Mutations in a minibinder against a HigA family antidote protein

The target is the addiction module antidote protein, HigA family, from an Acidobacteriota bacterium.

Target sequence: MRPLTLSINRLALDLHVPVTRIAEIVHERRAITPDTALRLGRYFNTSPRFWLNLQGSYDLEVATDSLASTIERDVRPLRTAVDAEARS

Starting binder sequence: MSLPEKQAFRHLFLRKMMRKRLKHRNPGMSAKVIEEKIDGVLGRIDEKFDAGKNDEAFDVIMDLVDNN

The predicted pose of the binder on its target:
Amino acid sequence: MRPLTLSINRLALDLHVPVTRIAEIVHERRAITPDTALRLGRYFNTSPRFWLNLQGSYDLEVATDSLASTIERDVRPLRTAVDAEARS
Amino acid sequence: MSLPEKQAFRHLFLRKMMRKRLKHRNPGMSAKVIEEKIDGVLGRIDEKFDAGKNDEAFDVIMDLVDNN
Repeated sequence: MRPLTLSINRLALDLHVPVTRIAEIVHERRAITPDTALRLGRYFNTSPRFWLNLQGSYDLEVATDSLASTIERDVRPLRTAVDAEARS
Repeated sequence: MSLPEKQAFRHLFLRKMMRKRLKHRNPGMSAKVIEEKIDGVLGRIDEKFDAGKNDEAFDVIMDLVDNN
């Protein structure tokens, strides 16, 4: 909280966004949107895609940890009639 | 804000993002070890950004997270 909180406040001021937006992104309670990714890219001299990829990889990891068993149970892979008949 | 100060802020923001992911994957890893691992890749990340290779910078981060 100490040094990073100060850096969060300064970043939000320089990006012209609310401090809460940056704090929530850093604490992973808010997704990086295209708007924010564009601002971060311009500010840090990176591509906006870098920030969106970083967000997407995290979201997929979290979703997999919590939902994979439910999805495996509830959602069947696409199959053909040939595959089903071969098993009988 | 000067260019060097913005680059230093980039490191602080990236460090926060990497720290949370490393701690999530490795709950017993000490903060000292986490910071050492992050310190070990920041230069490579900077090189990739400076060369315009943002996809490779992303790959450096994911390699750190996935292999720890």

Every structure and outcome here is a computed prediction, not a laboratory measurement.

The first mutant is F58V, in the binder's third helix, where the phenylalanine lies against the target's F50, N53, L54 and S57. The mutation is predicted to destabilize the complex. Valine no longer reaches target S57, though it keeps the other neighbours, and its short side chain probably covers this surface less fully than a ring does. F58 stays.

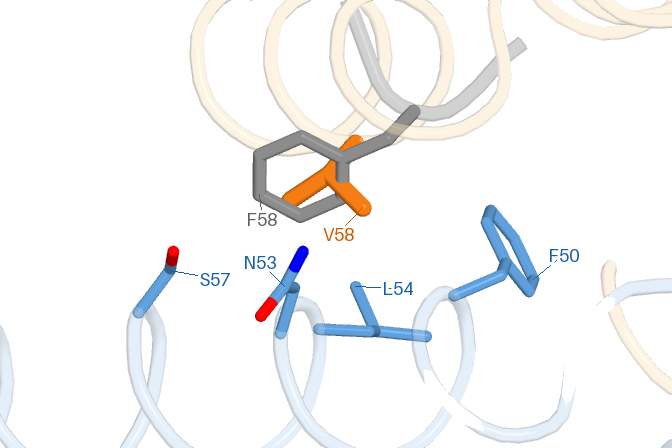
F58V beside target F50, N53, L54 and S57, with the old side chain in gray, the new one in orange and target residues in blue. Each close-up shows one of several predicted models, with close polar atoms joined by dashes; some don't hold up in repeat predictions, and the text doesn't count them.

F49Q changes a residue in the binder's second helix that touches target T46 and F50. The modelled interaction gets weaker than in the starting design. Glutamine reaches the same residues, so the likely cost is chemical: a polar amide is a poorer partner for the target's F50 ring.

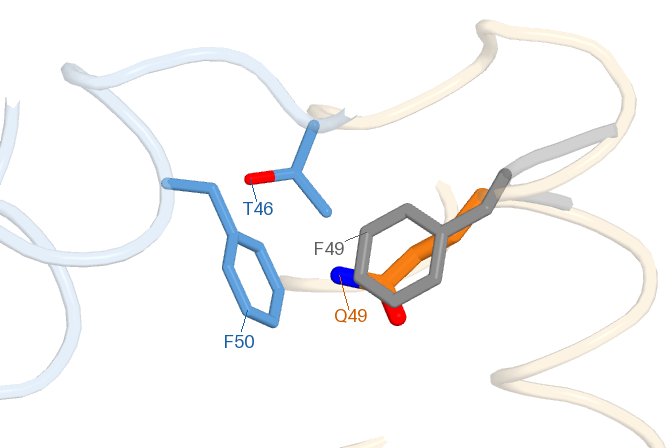
F49Q with target T46 and F50.

R10A falls in the first helix, where the binder's arginine rests on target F44 and hydrogen bonds to its backbone. This mutation is predicted to destabilize the complex greatly, and the binder can no longer be placed with confidence. Alanine has no side chain donor, which suggests that the starting design relies on that hydrogen bond as an anchor.

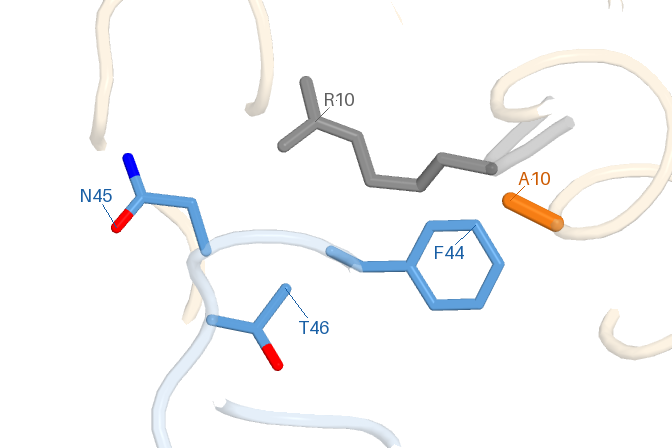
R10A with target F44, N45 and T46.

F49Y adds a hydroxyl to the binder ring that meets target T46 and F50. The modelled interaction becomes much weaker, leaving no reliable structure to inspect. Taken with F49Q, this suggests that the site disfavours polar groups, and tyrosine may also be too long for the space.

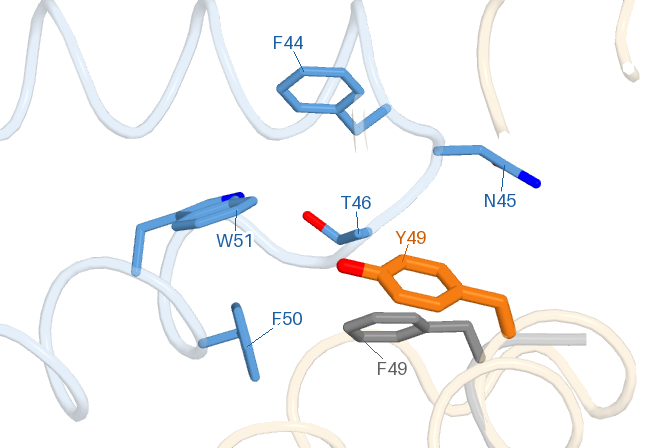
F49Y laid onto the starting design's pose, near target F44, T46, F50 and W51.

L14G+F58M alters two binder helices. L14, in the first, sits against target F50 and W51, while F58 covers target F50, N53, L54 and S57. A large destabilization is predicted, and no dependable binding arrangement emerges. Glycine removes a hydrophobic side chain and tends to loosen helices, while methionine replaces a flat ring with a flexible chain. Either or both could be responsible.

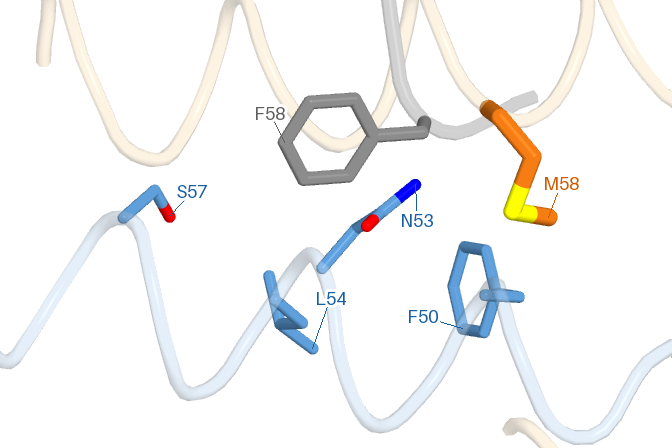
F58M, from L14G+F58M, laid onto the starting design's pose beside target F50, N53, L54 and S57.

R21M+F49L is also made from the starting design. Binder R21, in the first helix, touches target Y58, hydrogen bonds to S57 and the L54 backbone, and forms a salt bridge with E61. Binder F49 meets target T46 and F50. The modelled interaction gets much stronger, and this becomes the best design so far.

M21 gives up the polar bonds and lies against target L54 and Y58, while L49 keeps the phenylalanine's partners. Methionine may suit this hydrophobic patch because it avoids the cost of stripping water from a charge, and leucine keeps position 49 nonpolar. Neither mutation is tested alone, so the credit cannot be divided.

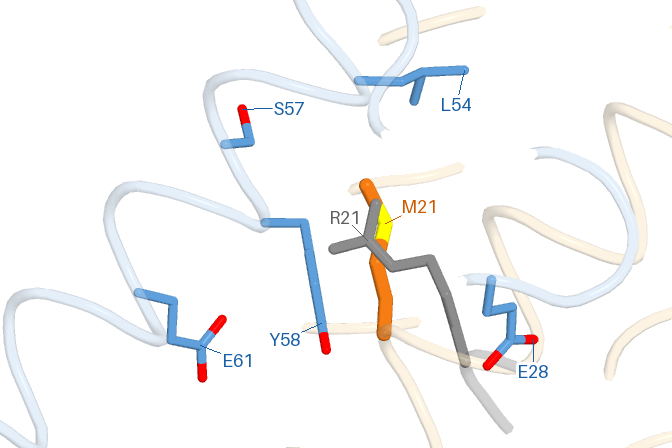
R21M, from R21M+F49L, with target L54, S57, Y58 and E61.

On that background, K6L replaces a lysine early in the first helix that leans on target Y43. The mutation is predicted to stabilize the complex and is carried forward. Leucine contacts target F44 instead, plausibly extending the hydrophobic cover over that ring. Nearby, binder E5 gains a salt bridge with target R2, and binder F9 picks up target R2 and R10. The binder's own R10 loses its hydrogen bond to the target's F44 backbone.

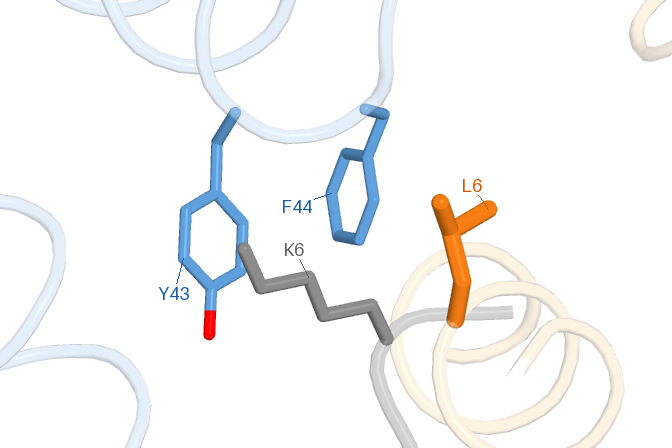
K6L with target Y43 and F44.

M17Y sits further along the first helix, where methionine fits among target I32, L54 and Q55. Compared with the best design so far, the modelled interaction weakens, so M17 stays. Tyrosine keeps those neighbours and even adds a hydrogen bond to target Q55, but binder F9, F13 and R19 lose touch with target R2, I22 and E28, respectively. The bulky ring may shift the helix, costing more than the new bond repays.

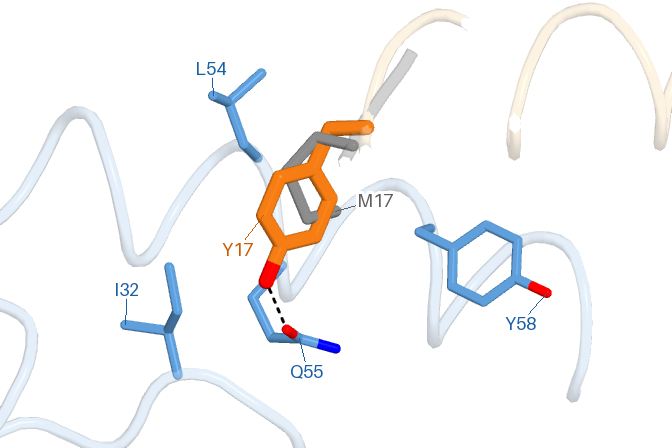
M17Y with target I32, L54, Q55 and Y58.

K16A shortens a first-helix lysine that now touches target I25 and E28 and hydrogen bonds to the backbone of target R30. The prediction is a more stable complex, making this the best design so far. Alanine settles against target V26, and binder N54 gains a contact with target S47. A small residue that favours helices may fit this spot more easily than a long, charged one.

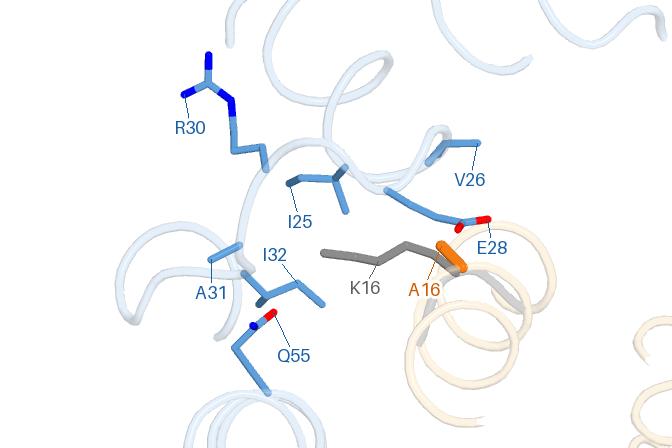
K16A with target I25, V26, E28 and R30.

R10A is now made on this updated design, in which the binder's arginine lies against target F44 and W51. The modelled interaction is essentially unchanged, and the mutation is not kept. Alanine still touches target F44. The contrast with the same mutation in the starting design is instructive: the arginine's backbone hydrogen bond is already gone here, and the intervening mutations have probably made the interface less dependent on this side chain.

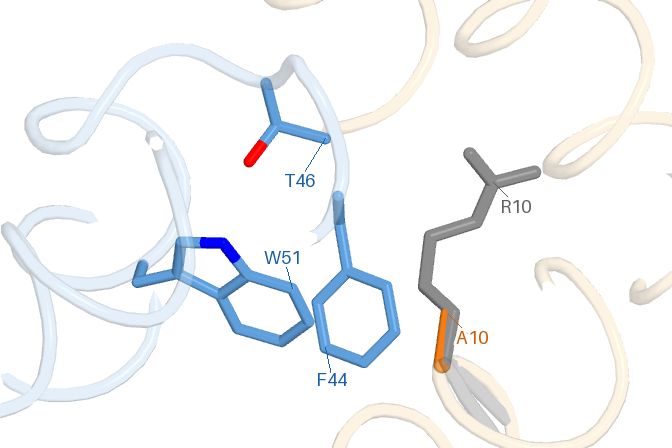
R10A with target F44, T46 and W51.

F13Y+I61E changes two hydrophobic binder residues. F13, in the first helix, is surrounded by target L11, I22, I25, L40, F44 and W51, and I61, in the third, meets target F50 and L54. The pair is predicted to destabilize the complex severely, and the binder's placement becomes uncertain. Burying a hydroxyl or a carboxylate among nonpolar residues is a likely cause, though the two effects cannot be separated.

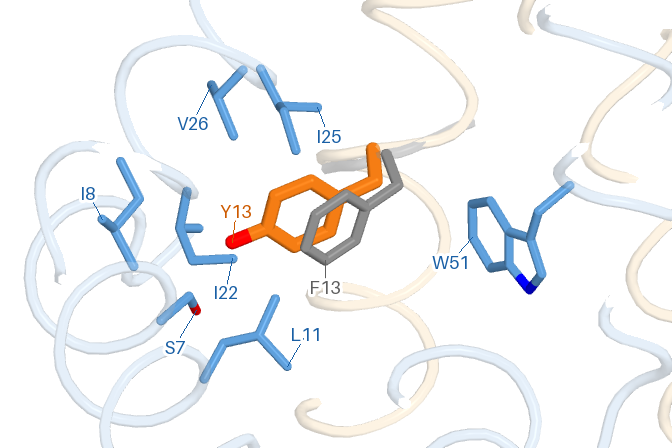
F13Y, from F13Y+I61E, with target L11, I22, I25, V26 and W51.

M17E puts an acidic residue where the binder's methionine contacts target I32, L54 and Q55. Predicted stability stays about level with the best design so far, which keeps M17. Glutamate still reaches target I32 and L54. Its slim, flexible chain may fit where tyrosine's ring fits poorly, suggesting that bulk matters more than polarity here.

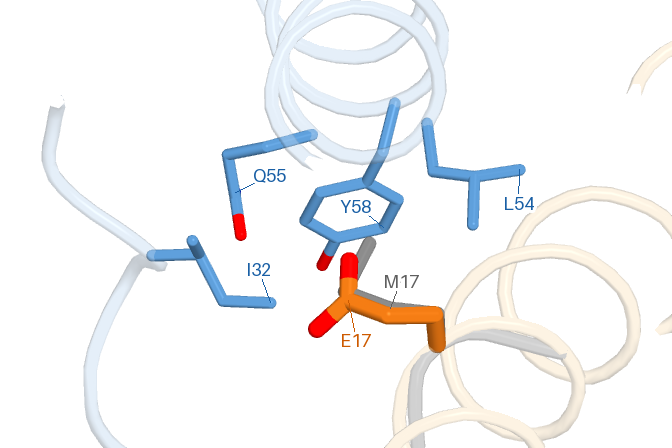
M17E with target I32, L54, Q55 and Y58.

L14I+K23R makes two changes in the first helix, where L14 rests on target F50 and W51 and K23 forms a salt bridge with target E28. The modelled interaction holds steady, and neither mutation is adopted. Both new residues keep those same contacts, probably because each preserves the chemistry of the one it replaces.

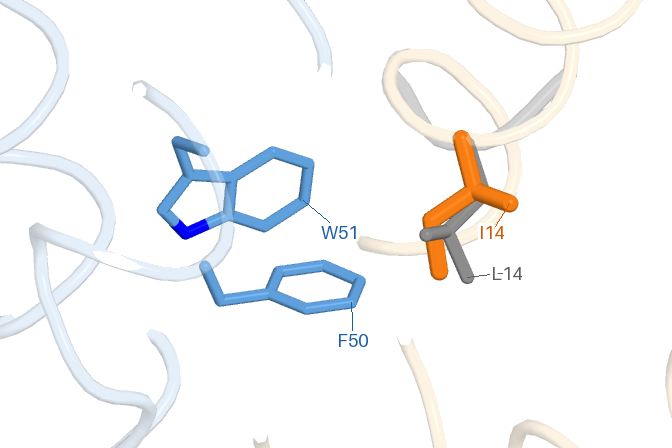
L14I, from L14I+K23R, with target F50 and W51.

F9L+H24F acts on widely separated parts of the first helix. Binder F9 touches target R2, S7, R10, L11 and F44, while binder H24 lies against target E61 and V62 and hydrogen bonds to D65. No clear change in stability is predicted, so the pair is set aside. L9 loses only target R2, and F24 touches target D65 without the hydrogen bond. Those lost interactions seem to matter little, although opposing effects could be cancelling.

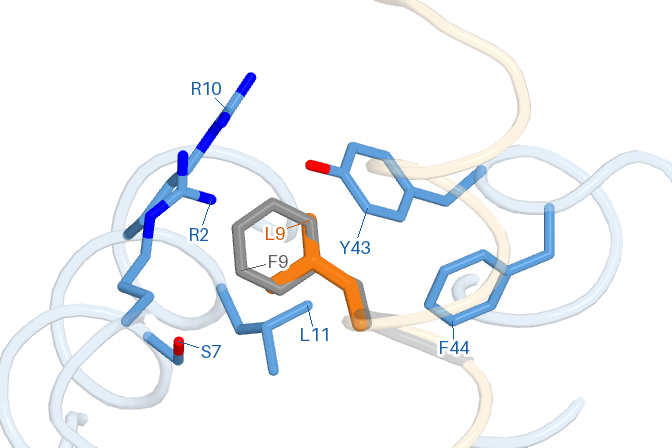
F9L, from F9L+H24F, with target R2, S7, R10, L11 and F44.

H24M changes only the binder histidine beside target E61, V62 and D65. The modelled interaction is about as strong as before, and H24 stays. Methionine contacts the same residues with no hydrogen bond, supporting the idea that the bond to target D65 contributes little.

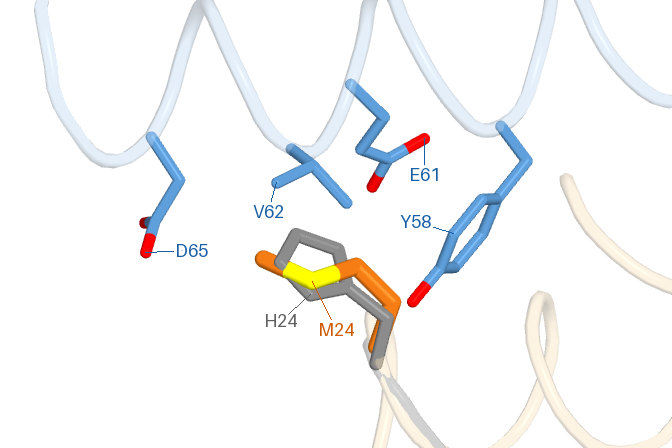
H24M with target Y58, E61, V62 and D65.

M17T+H24N replaces both that histidine and the binder methionine that meets target I32, L54 and Q55. The complex is predicted to be about equally stable, and the pair is not carried forward. T17 touches only target L54, and N24 retains just the hydrogen bond to target D65. The contacts do not explain why the lost packing has so little effect, but the result fits a position 17 that accepts smaller residues more readily than larger ones.

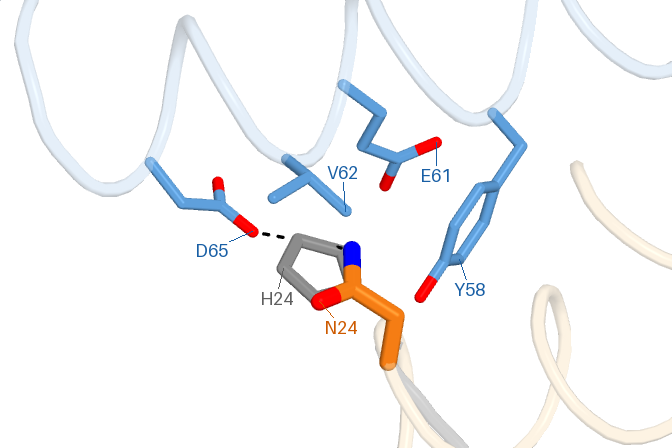
H24N, from M17T+H24N, with target Y58, E61, V62 and D65.

H24K places a positive charge where the binder's histidine meets target E61, V62 and D65. The modelled interaction shows no appreciable change, so histidine remains. Lysine adds a contact with target Y58 and a salt bridge with target D65. Competition from water may leave such a bridge with little net value at the edge of the interface.

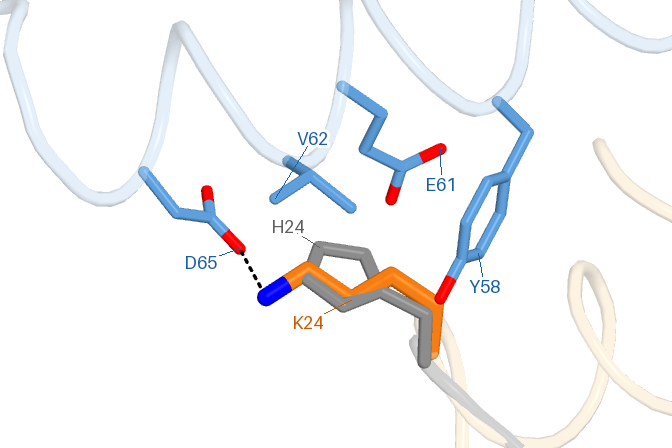
H24K with target Y58, E61, V62 and D65.

The best design overall carries K6L+K16A+R21M+F49L. Its interface is modelled with confidence, and its predicted interaction is much stronger than that of the starting design.

Final binder sequence: MSLPELQAFRHLFLRAMMRKMLKHRNPGMSAKVIEEKIDGVLGRIDEKLDAGKNDEAFDVIMDLVDNN

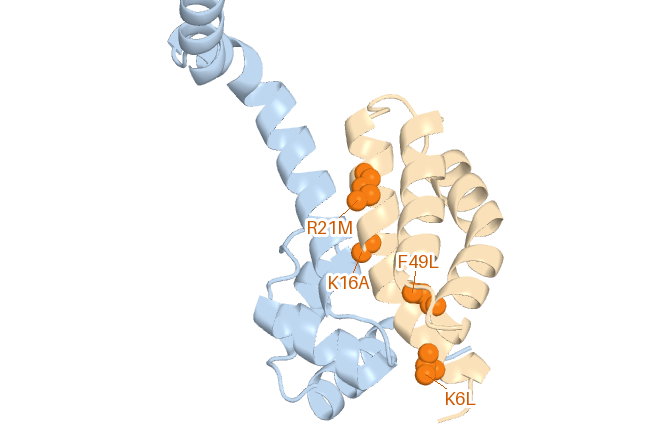
The whole final complex, with the target in pale blue, the binder in pale orange and the side chains from K6L+K16A+R21M+F49L as orange spheres.

Against this target, the predictions favor a largely hydrophobic face on the binder's first helix. F13 occupies the target pocket lined by L11, I22, I25, L40, F44 and W51, and leucine or isoleucine at 14 covers target F50 and W51. Around them, the favored residues are leucine at 6 against target F44, alanine at 16 against target V26, and methionine at 21 against target L54 and Y58, the last tested only together with leucine at 49. From the other helices, binder L49, F58 and I61 surround target F50, with phenylalanine preferred over valine at 58.

The predictions disfavor polar side chains at binder position 49, a bulky ring at 17, and the combinations L14G+F58M and F13Y+I61E, which remove or polarize hydrophobic side chains at the centre of the interface. Binder R10 matters in the starting design but is dispensable in the final one, and position 24 accepts varied chemistry. Overall, they favor well-fitting nonpolar side chains over added hydrogen bonds or salt bridges.